Substitutions in a nanobody against a clostridial Rieske domain protein

The target is a Rieske domain-containing protein from Clostridia, and the sequence shown may be just one domain of it. The site of interest consists mostly of loops, with some strand and a little helix. The binder is a nanobody (VHH).

Target sequence: MSTSNGCTECNKAKSGLNRRNFLNMLGWGSISAFFVGLGGVNLRFLIPNRVGPSKNAFVAGRLEDFSQKVTYITGRRAFIVRDDNGIRALSAVCTHLGCTVNWIPENDRIECPCHGSIFDEETGAVLRGPATRPLEWYKVTVMNNGQLLVDPDDPVDSSYVLPV

Starting nanobody: EVQLVESGGGLVQAGGSLRLSCAASGRTDGIPYMGWFRQAPGKERTFVARIYWIRGPMYYADSVKGRFTISRDNAKNTVYLQMNSLKPEDTAIYYCAAKELDPDGELTLYWGQGTQVTVSS

Co-folded model of the target and the binder:
Amino acid sequence: MSTSNGCTECNKAKSGLNRRNFLNMLGWGSISAFFVGLGGVNLRFLIPNRVGPSKNAFVAGRLEDFSQKVTYITGRRAFIVRDDNGIRALSAVCTHLGCTVNWIPENDRIECPCHGSIFDEETGAVLRGPATRPLEWYKVTVMNNGQLLVDPDDPVDSSYVLPV
Amino acid sequence: EVQLVESGGGLVQAGGSLRLSCAASGRTDGIPYMGWFRQAPGKERTFVARIYWIRGPMYYADSVKGRFTISRDNAKNTVYLQMNSLKPEDTAIYYCAAKELDPDGELTLYWGQGTQVTVSS
Repeated sequence: MSTSNGCTECNKAKSGLNRRNFLNMLGWGSISAFFVGLGGVNLRFLIPNRVGPSKNAFVAGRLEDFSQKVTYITGRRAFIVRDDNGIRALSAVCTHLGCTVNWIPENDRIECPCHGSIFDEETGAVLRGPATRPLEWYKVTVMNNGQLLVDPDDPVDSSYVLPV
Repeated sequence: EVQLVESGGGLVQAGGSLRLSCAASGRTDGIPYMGWFRQAPGKERTFVARIYWIRGPMYYADSVKGRFTISRDNAKNTVYLQMNSLKPEDTAIYYCAAKELDPDGELTLYWGQGTQVTVSS
């Protein structure tokens, strides 16, 4: 039972940081630094930079062109909606099978002629099926030349408004 | 015809919570949307929250987002407004609203009588 006590007392009698603890700290420090580095590289790739509008983005016109509350943009299947808070853009593409919806001003609703889905004008939400998903709202920005740019590939919440 | 009855209003200290209820009766098979509005003294009625029946999307005014939660019980034709972290600025009469969509596609807006919520500082 006493045969291990020679150099063992040197090991057991040590106080403070010994070689084993020092090497463990270096090991865990190196592992930690490695994963911090990997995390940093992956985080940089996971945080995309926006470099501009999508290829489906289109110029809708100048603010002066939108004096009416709702304007349909022919060929773009979108409405420009103007109210006291500013400008919004709403998809005219029915979320059932992709027909172009109609604005029916007398009834304060948006109606799909293909299968009779009805959408709420304020939010784009479905009031009557067969569609089940709301119409999408699109981001609207002002370009350097003062024209409005609508981006169908950048959907926004229905509360989003370009202030004007 | 749709009738809406609110309940759950009252007096509460700032930072407190209340839960409002709105029960719909009558022709309830055509109600695609219910919601809450509020009217502070001397102000116009303003939107608070709404919920749609199809897929249940919920919408909130910015002033209450994160503090208020709208929910529904389809079996009871009832919507709830859970109001947390109440502020004196939330003091108002809270009105339940519903839109009825008849078979011809006509929308009719119905209002409840309102329930008073008072938040003391």

All structures and binding outcomes described here are computed predictions, and none has been measured in a laboratory. Numbering is sequential along each chain and follows no antibody scheme.

On the target, the site combines hydrophobic residues (I118, A125, V126, L127), acidic ones (D120, E122) beside the polar T123, and several arginines (R109, R128, R133). Each design is compared with the baseline, meaning the best design so far, which at first is the starting nanobody.

In the binder's CDR2, R50 forms a salt bridge with target E122, while Y52 hydrogen-bonds to target D120 and T123 and rests against D120, A125 and L127. With R50K/Y52K, is binding tightened or loosened?

Prediction: Greatly loosened, by the look of it, and the baseline stays. The nanobody has no dependable placement on the target, so no new contacts can be read. Lysine keeps the charge at position 50 but replaces the aromatic ring at 52, and this pair alone cannot separate the two effects.

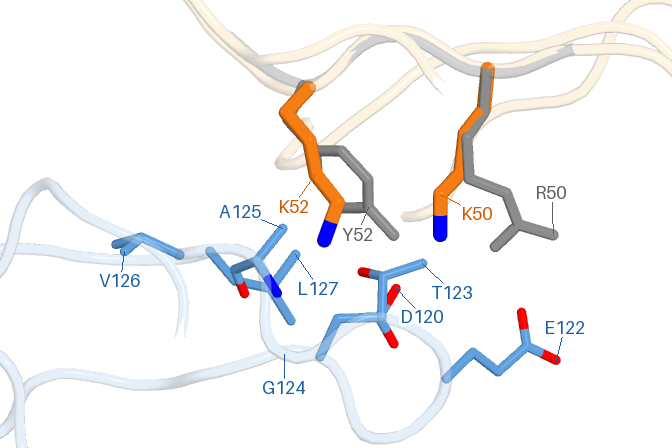
R50K/Y52K near target D120, E122, T123 and L127, with old side chains gray, new ones orange and target residues blue. These views use one predicted model apiece and draw its polar contacts as dashes; the text goes by what most predictions agree on, which may be fewer bonds.

Binder G105, in CDR3, makes a backbone hydrogen bond to target R109. What's the binding outcome of G105L?

Prediction: A large reduction, with the bound arrangement left uncertain. Glycine allows backbone shapes that other residues resist, so the loop may struggle to accommodate leucine in this sequence context.

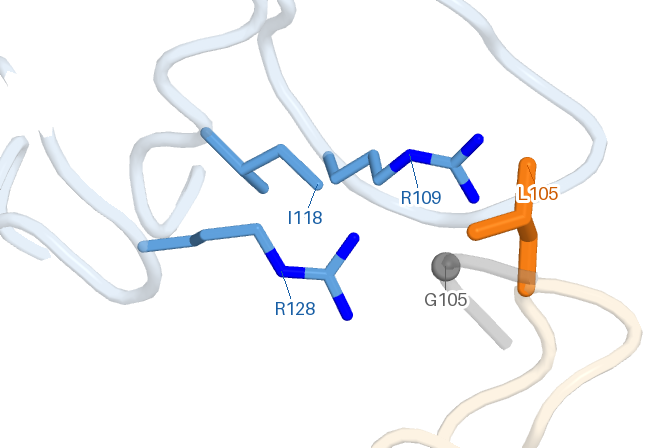
G105L beside target R109, I118 and R128.

Binder Y52 hydrogen-bonds to target D120 and T123, whereas E106 in CDR3 only grazes target N107 and R109. Could Y52S/E106Y weaken the interaction?

Prediction: Yes, it likely weakens it severely, and no reliable complex emerges. Serine retains a hydroxyl but probably lacks the reach and packing surface of tyrosine. The bulky newcomer at 106 may also contribute.

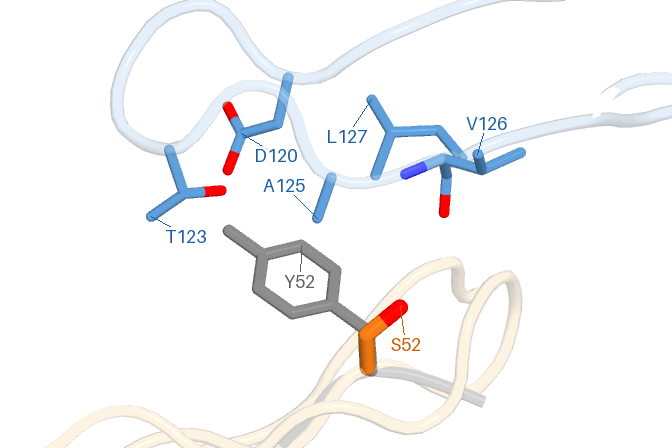
Y52S among target D120, T123, A125 and L127.

The ring of binder Y52 lies against target D120, A125 and L127. With Y52K alone, does the nanobody hold more tightly or more loosely?

Prediction: Far more loosely, it appears, with no settled position on the target. This substitution is therefore damaging even without R50K. Lysine could in principle pair with target D120, but that attraction seems a poor exchange for the ring and its hydroxyl.

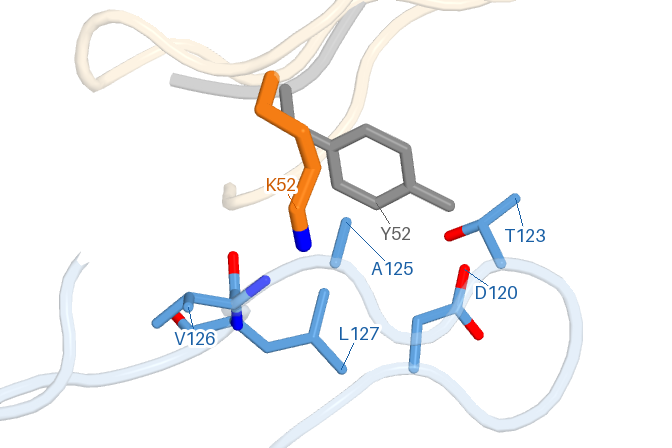
Y52K with target D120, T123, A125 and L127.

Binder L107, in CDR3, sits against target L127. What does L107M do to binding?

Prediction: It brings a large reduction, and the interface is too uncertain to describe. Methionine is also hydrophobic, but its longer, more flexible chain may not reproduce the fit of one leucine against another.

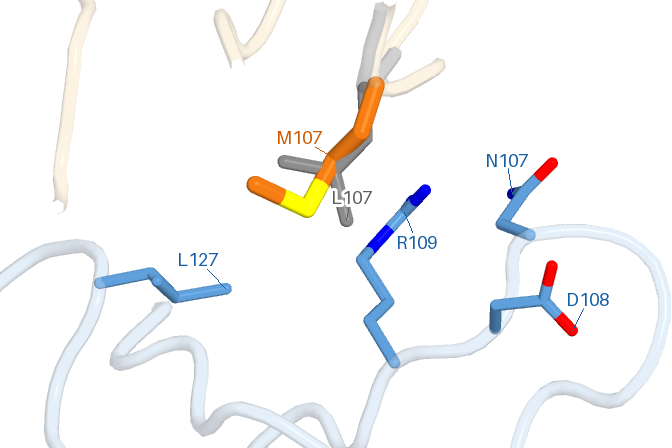
L107M near target N107, D108, R109 and L127.

Binder G105 has no side chain and meets target R109 through its backbone. Could G105T weaken the interaction?

Prediction: Yes, it likely does, by a wide margin, and the nanobody cannot be placed with confidence. Threonine branches close to the backbone and may restrict the shape that CDR3 adopts in this baseline.

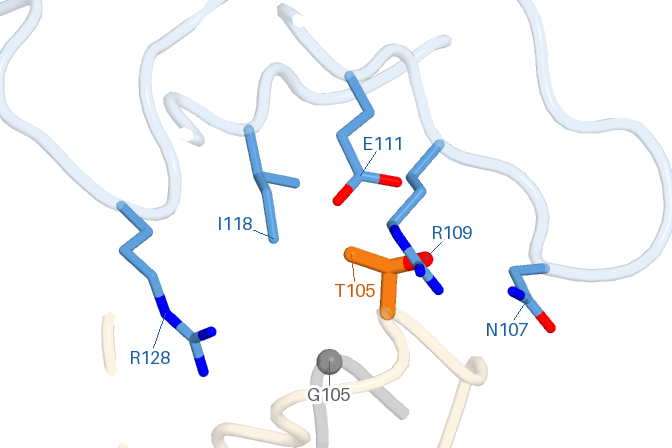
G105T alongside target R109, E111, I118 and R128.

Binder D104 makes only marginal contact with target R109, while binder L107 leans on target L127. With D104N/L107I, is binding tightened or loosened?

Prediction: Much loosened, it seems, with no trustworthy contacts to inspect. Asparagine removes a negative charge near an arginine, and isoleucine moves the branch point of a packing side chain. Either could matter.

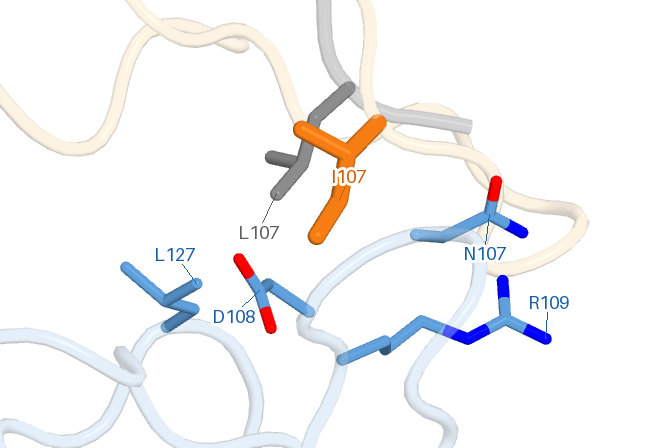
L107I near target D108, R109 and L127.

Binder P32, in CDR1, also touches target L127, and binder E106 lies at the fringe of target N107 and R109. What's the binding outcome of P32L/E106S?

Prediction: A steep reduction, without a credible bound structure. Leucine may be too large at position 32, or the lost charge at 106 may be costly. The pair does not show which.

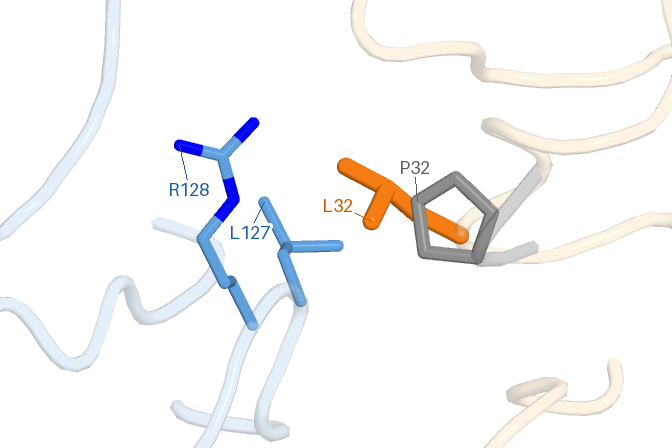
P32L next to target L127 and R128.

Binder E106 only brushes target N107 and R109, and aspartate would keep its charge on a chain one carbon shorter. Could E106D weaken the interaction?

Prediction: Yes, it likely weakens it greatly, leaving the complex unresolved. The faint contacts of the original glutamate do not explain so large an effect.

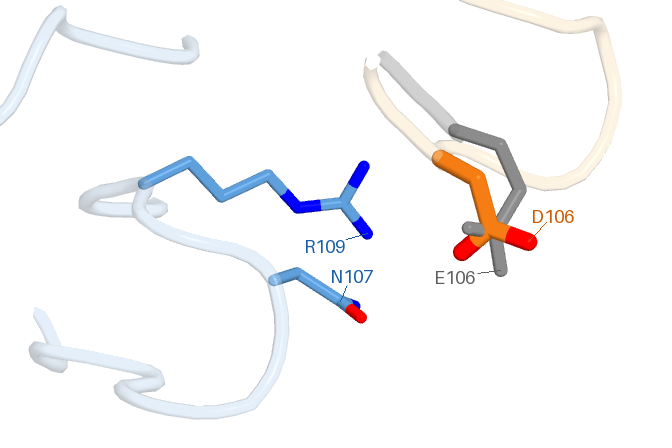
E106D beside target N107 and R109.

Binder R55, in CDR2, lies against target T132 and R133, with its positive charge close to that of R133. With R55G, is binding tightened or loosened?

Prediction: Tightened, by the look of it. Glycine keeps only a glancing contact with target T132. Relief from charge repulsion probably outweighs the lost packing, though added backbone freedom could also help. R55G is carried forward into the baseline.

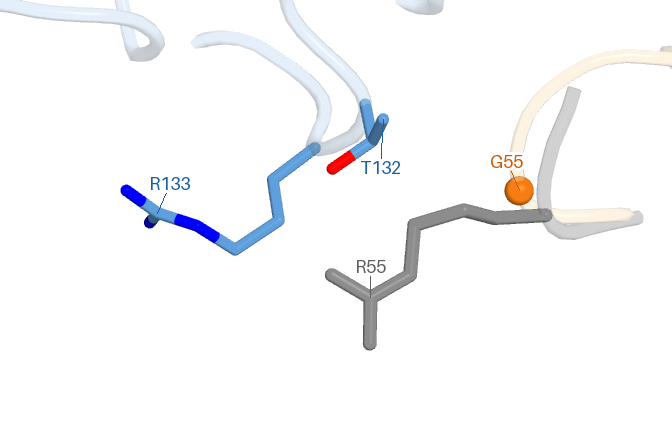
R55G with target T132 and R133.

In the starting complex, binder L101 in CDR3 nestles against target I118, L127 and R128, and the backbone of binder G105 bonds to target R109. What's the binding outcome of adding L101V/G105Q to the baseline?

Prediction: A large reduction, with no clear docking arrangement. The shorter valine may fall short of the hydrophobic surface, and glutamine may disturb the loop, but neither is tested alone.

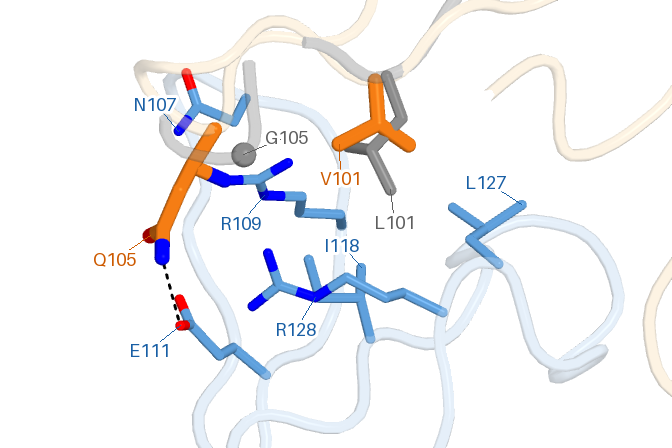
L101V/G105Q among target R109, I118, L127 and R128.

The baseline still has binder P32, which meets target L127, and binder G105, with its backbone bond to target R109. Could P32V/G105L weaken the interaction?

Prediction: Unlikely; it should strengthen it. Binder V32 keeps the contact with target L127, while L105 retains the backbone bond and adds packing against target I118. Elsewhere, binder P57 gains a contact with target P134, binder K99 loses its salt bridge to target D120, and binder L101 eases away from target I118 and L127.

Leucine at 105 may be taking over some of the hydrophobic work of L101. Since G105L alone fares badly in the starting nanobody, its fit seems to depend on V32, G55 or both. P32V/G105L joins R55G in the baseline.

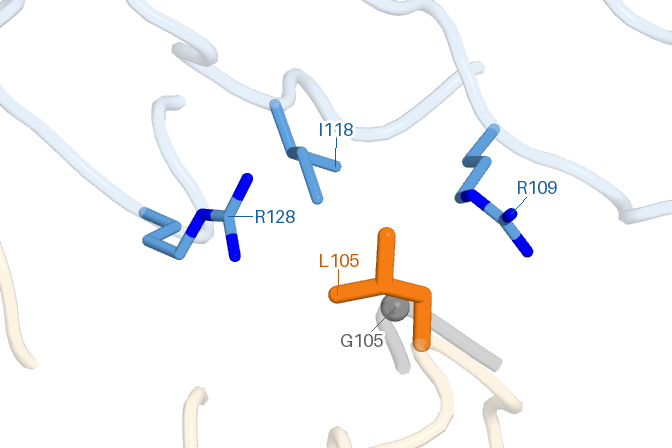
G105L shown with target R109, I118 and R128.

Binder R50 now forms salt bridges with both target D120 and E122, and binder L101 only skims target I118, L127 and R128. With R50E/L101V, does binding become tighter or looser?

Prediction: Far looser, it appears, and no dependable interface remains. Glutamate at 50 would face the target's acidic pair, making repulsion a plausible cause, although L101V may share responsibility.

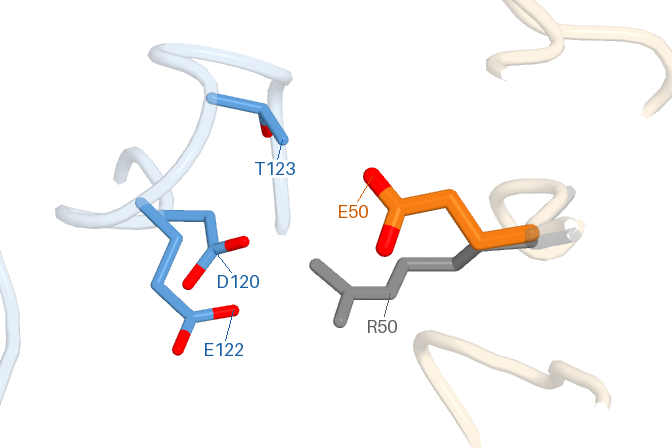
R50E near target D120, E122 and T123.

In this baseline, binder Y52 hydrogen-bonds to target D120 and T123 and fits against both, as well as A125 and L127. How does binding respond to Y52R?

Prediction: With a large reduction, and the nanobody's placement becomes uncertain. As with lysine, a positive charge near target D120 apparently cannot replace the tyrosine's combination of ring packing and well-placed hydrogen bonds.

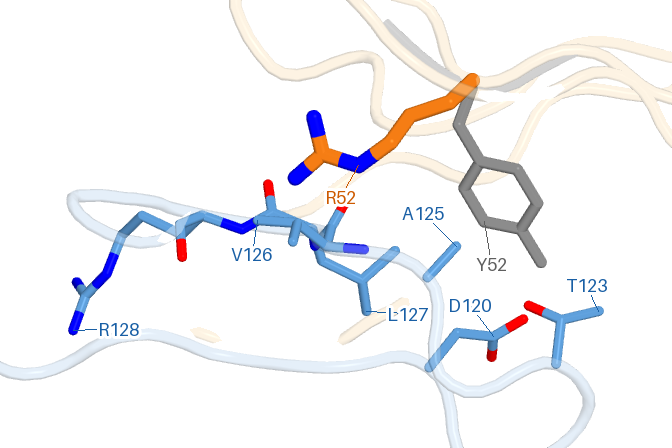
Y52R among target D120, T123, A125 and L127.

Binder G55 scarcely reaches target T132, while Y59 in CDR2 lies across target T123, A125 and S158. Could G55R/Y59E weaken the interaction?

Prediction: Yes, it likely weakens it sharply, with no convincing complex. G55R undoes the earlier gain and may restore repulsion from target R133, while Y59E trades an aromatic surface for a negative charge. Their shares of the loss are unknown.

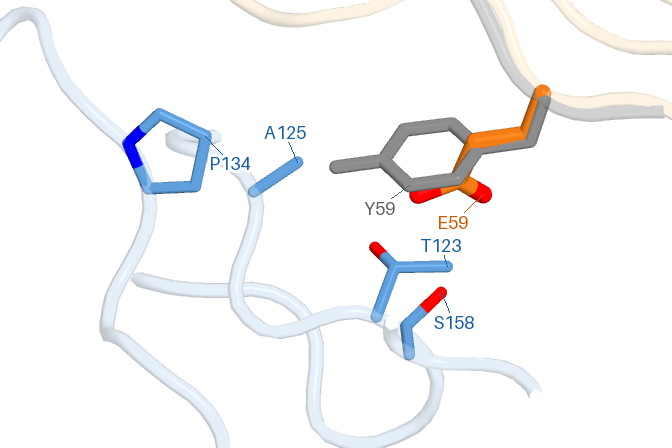
Y59E beside target T123, A125, P134 and S158.

Glutamine offers an uncharged alternative to binder Y59, whose side chain contacts target T123, A125 and S158. With Y59Q, is binding tightened or loosened?

Prediction: Loosened, by the look of it, though less drastically than in the preceding design. Q59 packs against target T123 alone. Binder R50 loses its salt bridge to target D120, while binder L107 picks up a contact with target D108. The broad tyrosine ring probably covers this surface better and may help position R50, so the baseline keeps it.

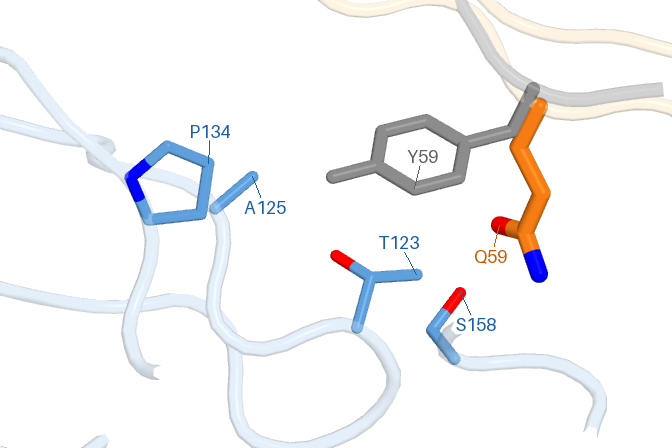
Y59Q with target T123, A125, P134 and S158.

Binder Y52 bonds to target D120 and T123 and meets A125 and L127, while binder L101 lightly touches target I118, L127 and R128. What's the binding outcome of Y52R/L101M?

Prediction: A large reduction, again without a reliable bound structure. Y52R alone is enough for such a loss, and methionine at 101 does not rescue it.

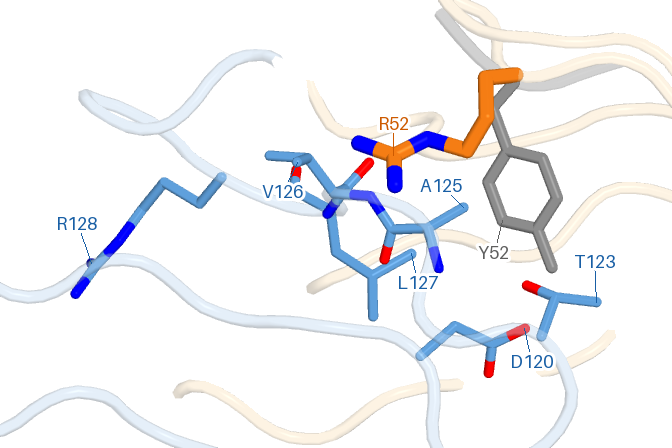
Y52R near target D120, T123, L127 and R128.

The best design overall carries P32V/R55G/G105L. It is predicted to bind far better than the starting nanobody, and its interface is modelled with confidence.

Final nanobody: EVQLVESGGGLVQAGGSLRLSCAASGRTDGIVYMGWFRQAPGKERTFVARIYWIGGPMYYADSVKGRFTISRDNAKNTVYLQMNSLKPEDTAIYYCAAKELDPDLELTLYWGQGTQVTVSS

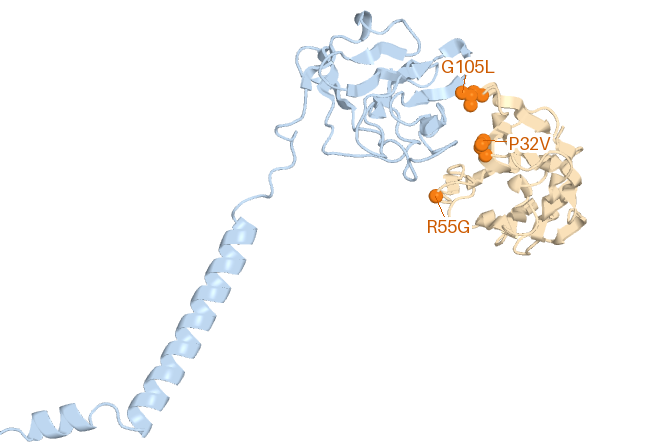
The whole final complex, with the target pale blue, the binder pale orange and the side chains that differ from the start as orange spheres.

For this target, the predictions favor a CDR2 that matches both the acidic residues and the hydrophobic surface beside them. Arginine at binder position 50 pairs with target D120 and E122, tyrosine at 52 combines packing with hydrogen bonds to target D120 and T123, and tyrosine at 59 covers target T123, A125 and S158. Binder I54, against target V126 and R128, and binder P57, against target P134, add packing, though neither is varied. At position 55, near target R133, glycine is preferred to a positively charged arginine.

Around target L127 and I118, the predictions favor hydrophobic side chains of particular shapes: leucine at binder position 107, and valine at 32 together with leucine at 105, whose backbone still bonds to target R109. They argue against replacing either tyrosine, exchanging L107 for methionine, shortening E106 to aspartate or enlarging position 105 in an otherwise unchanged nanobody. Binder R50 and L101 also look best left alone, although that evidence comes only from paired substitutions.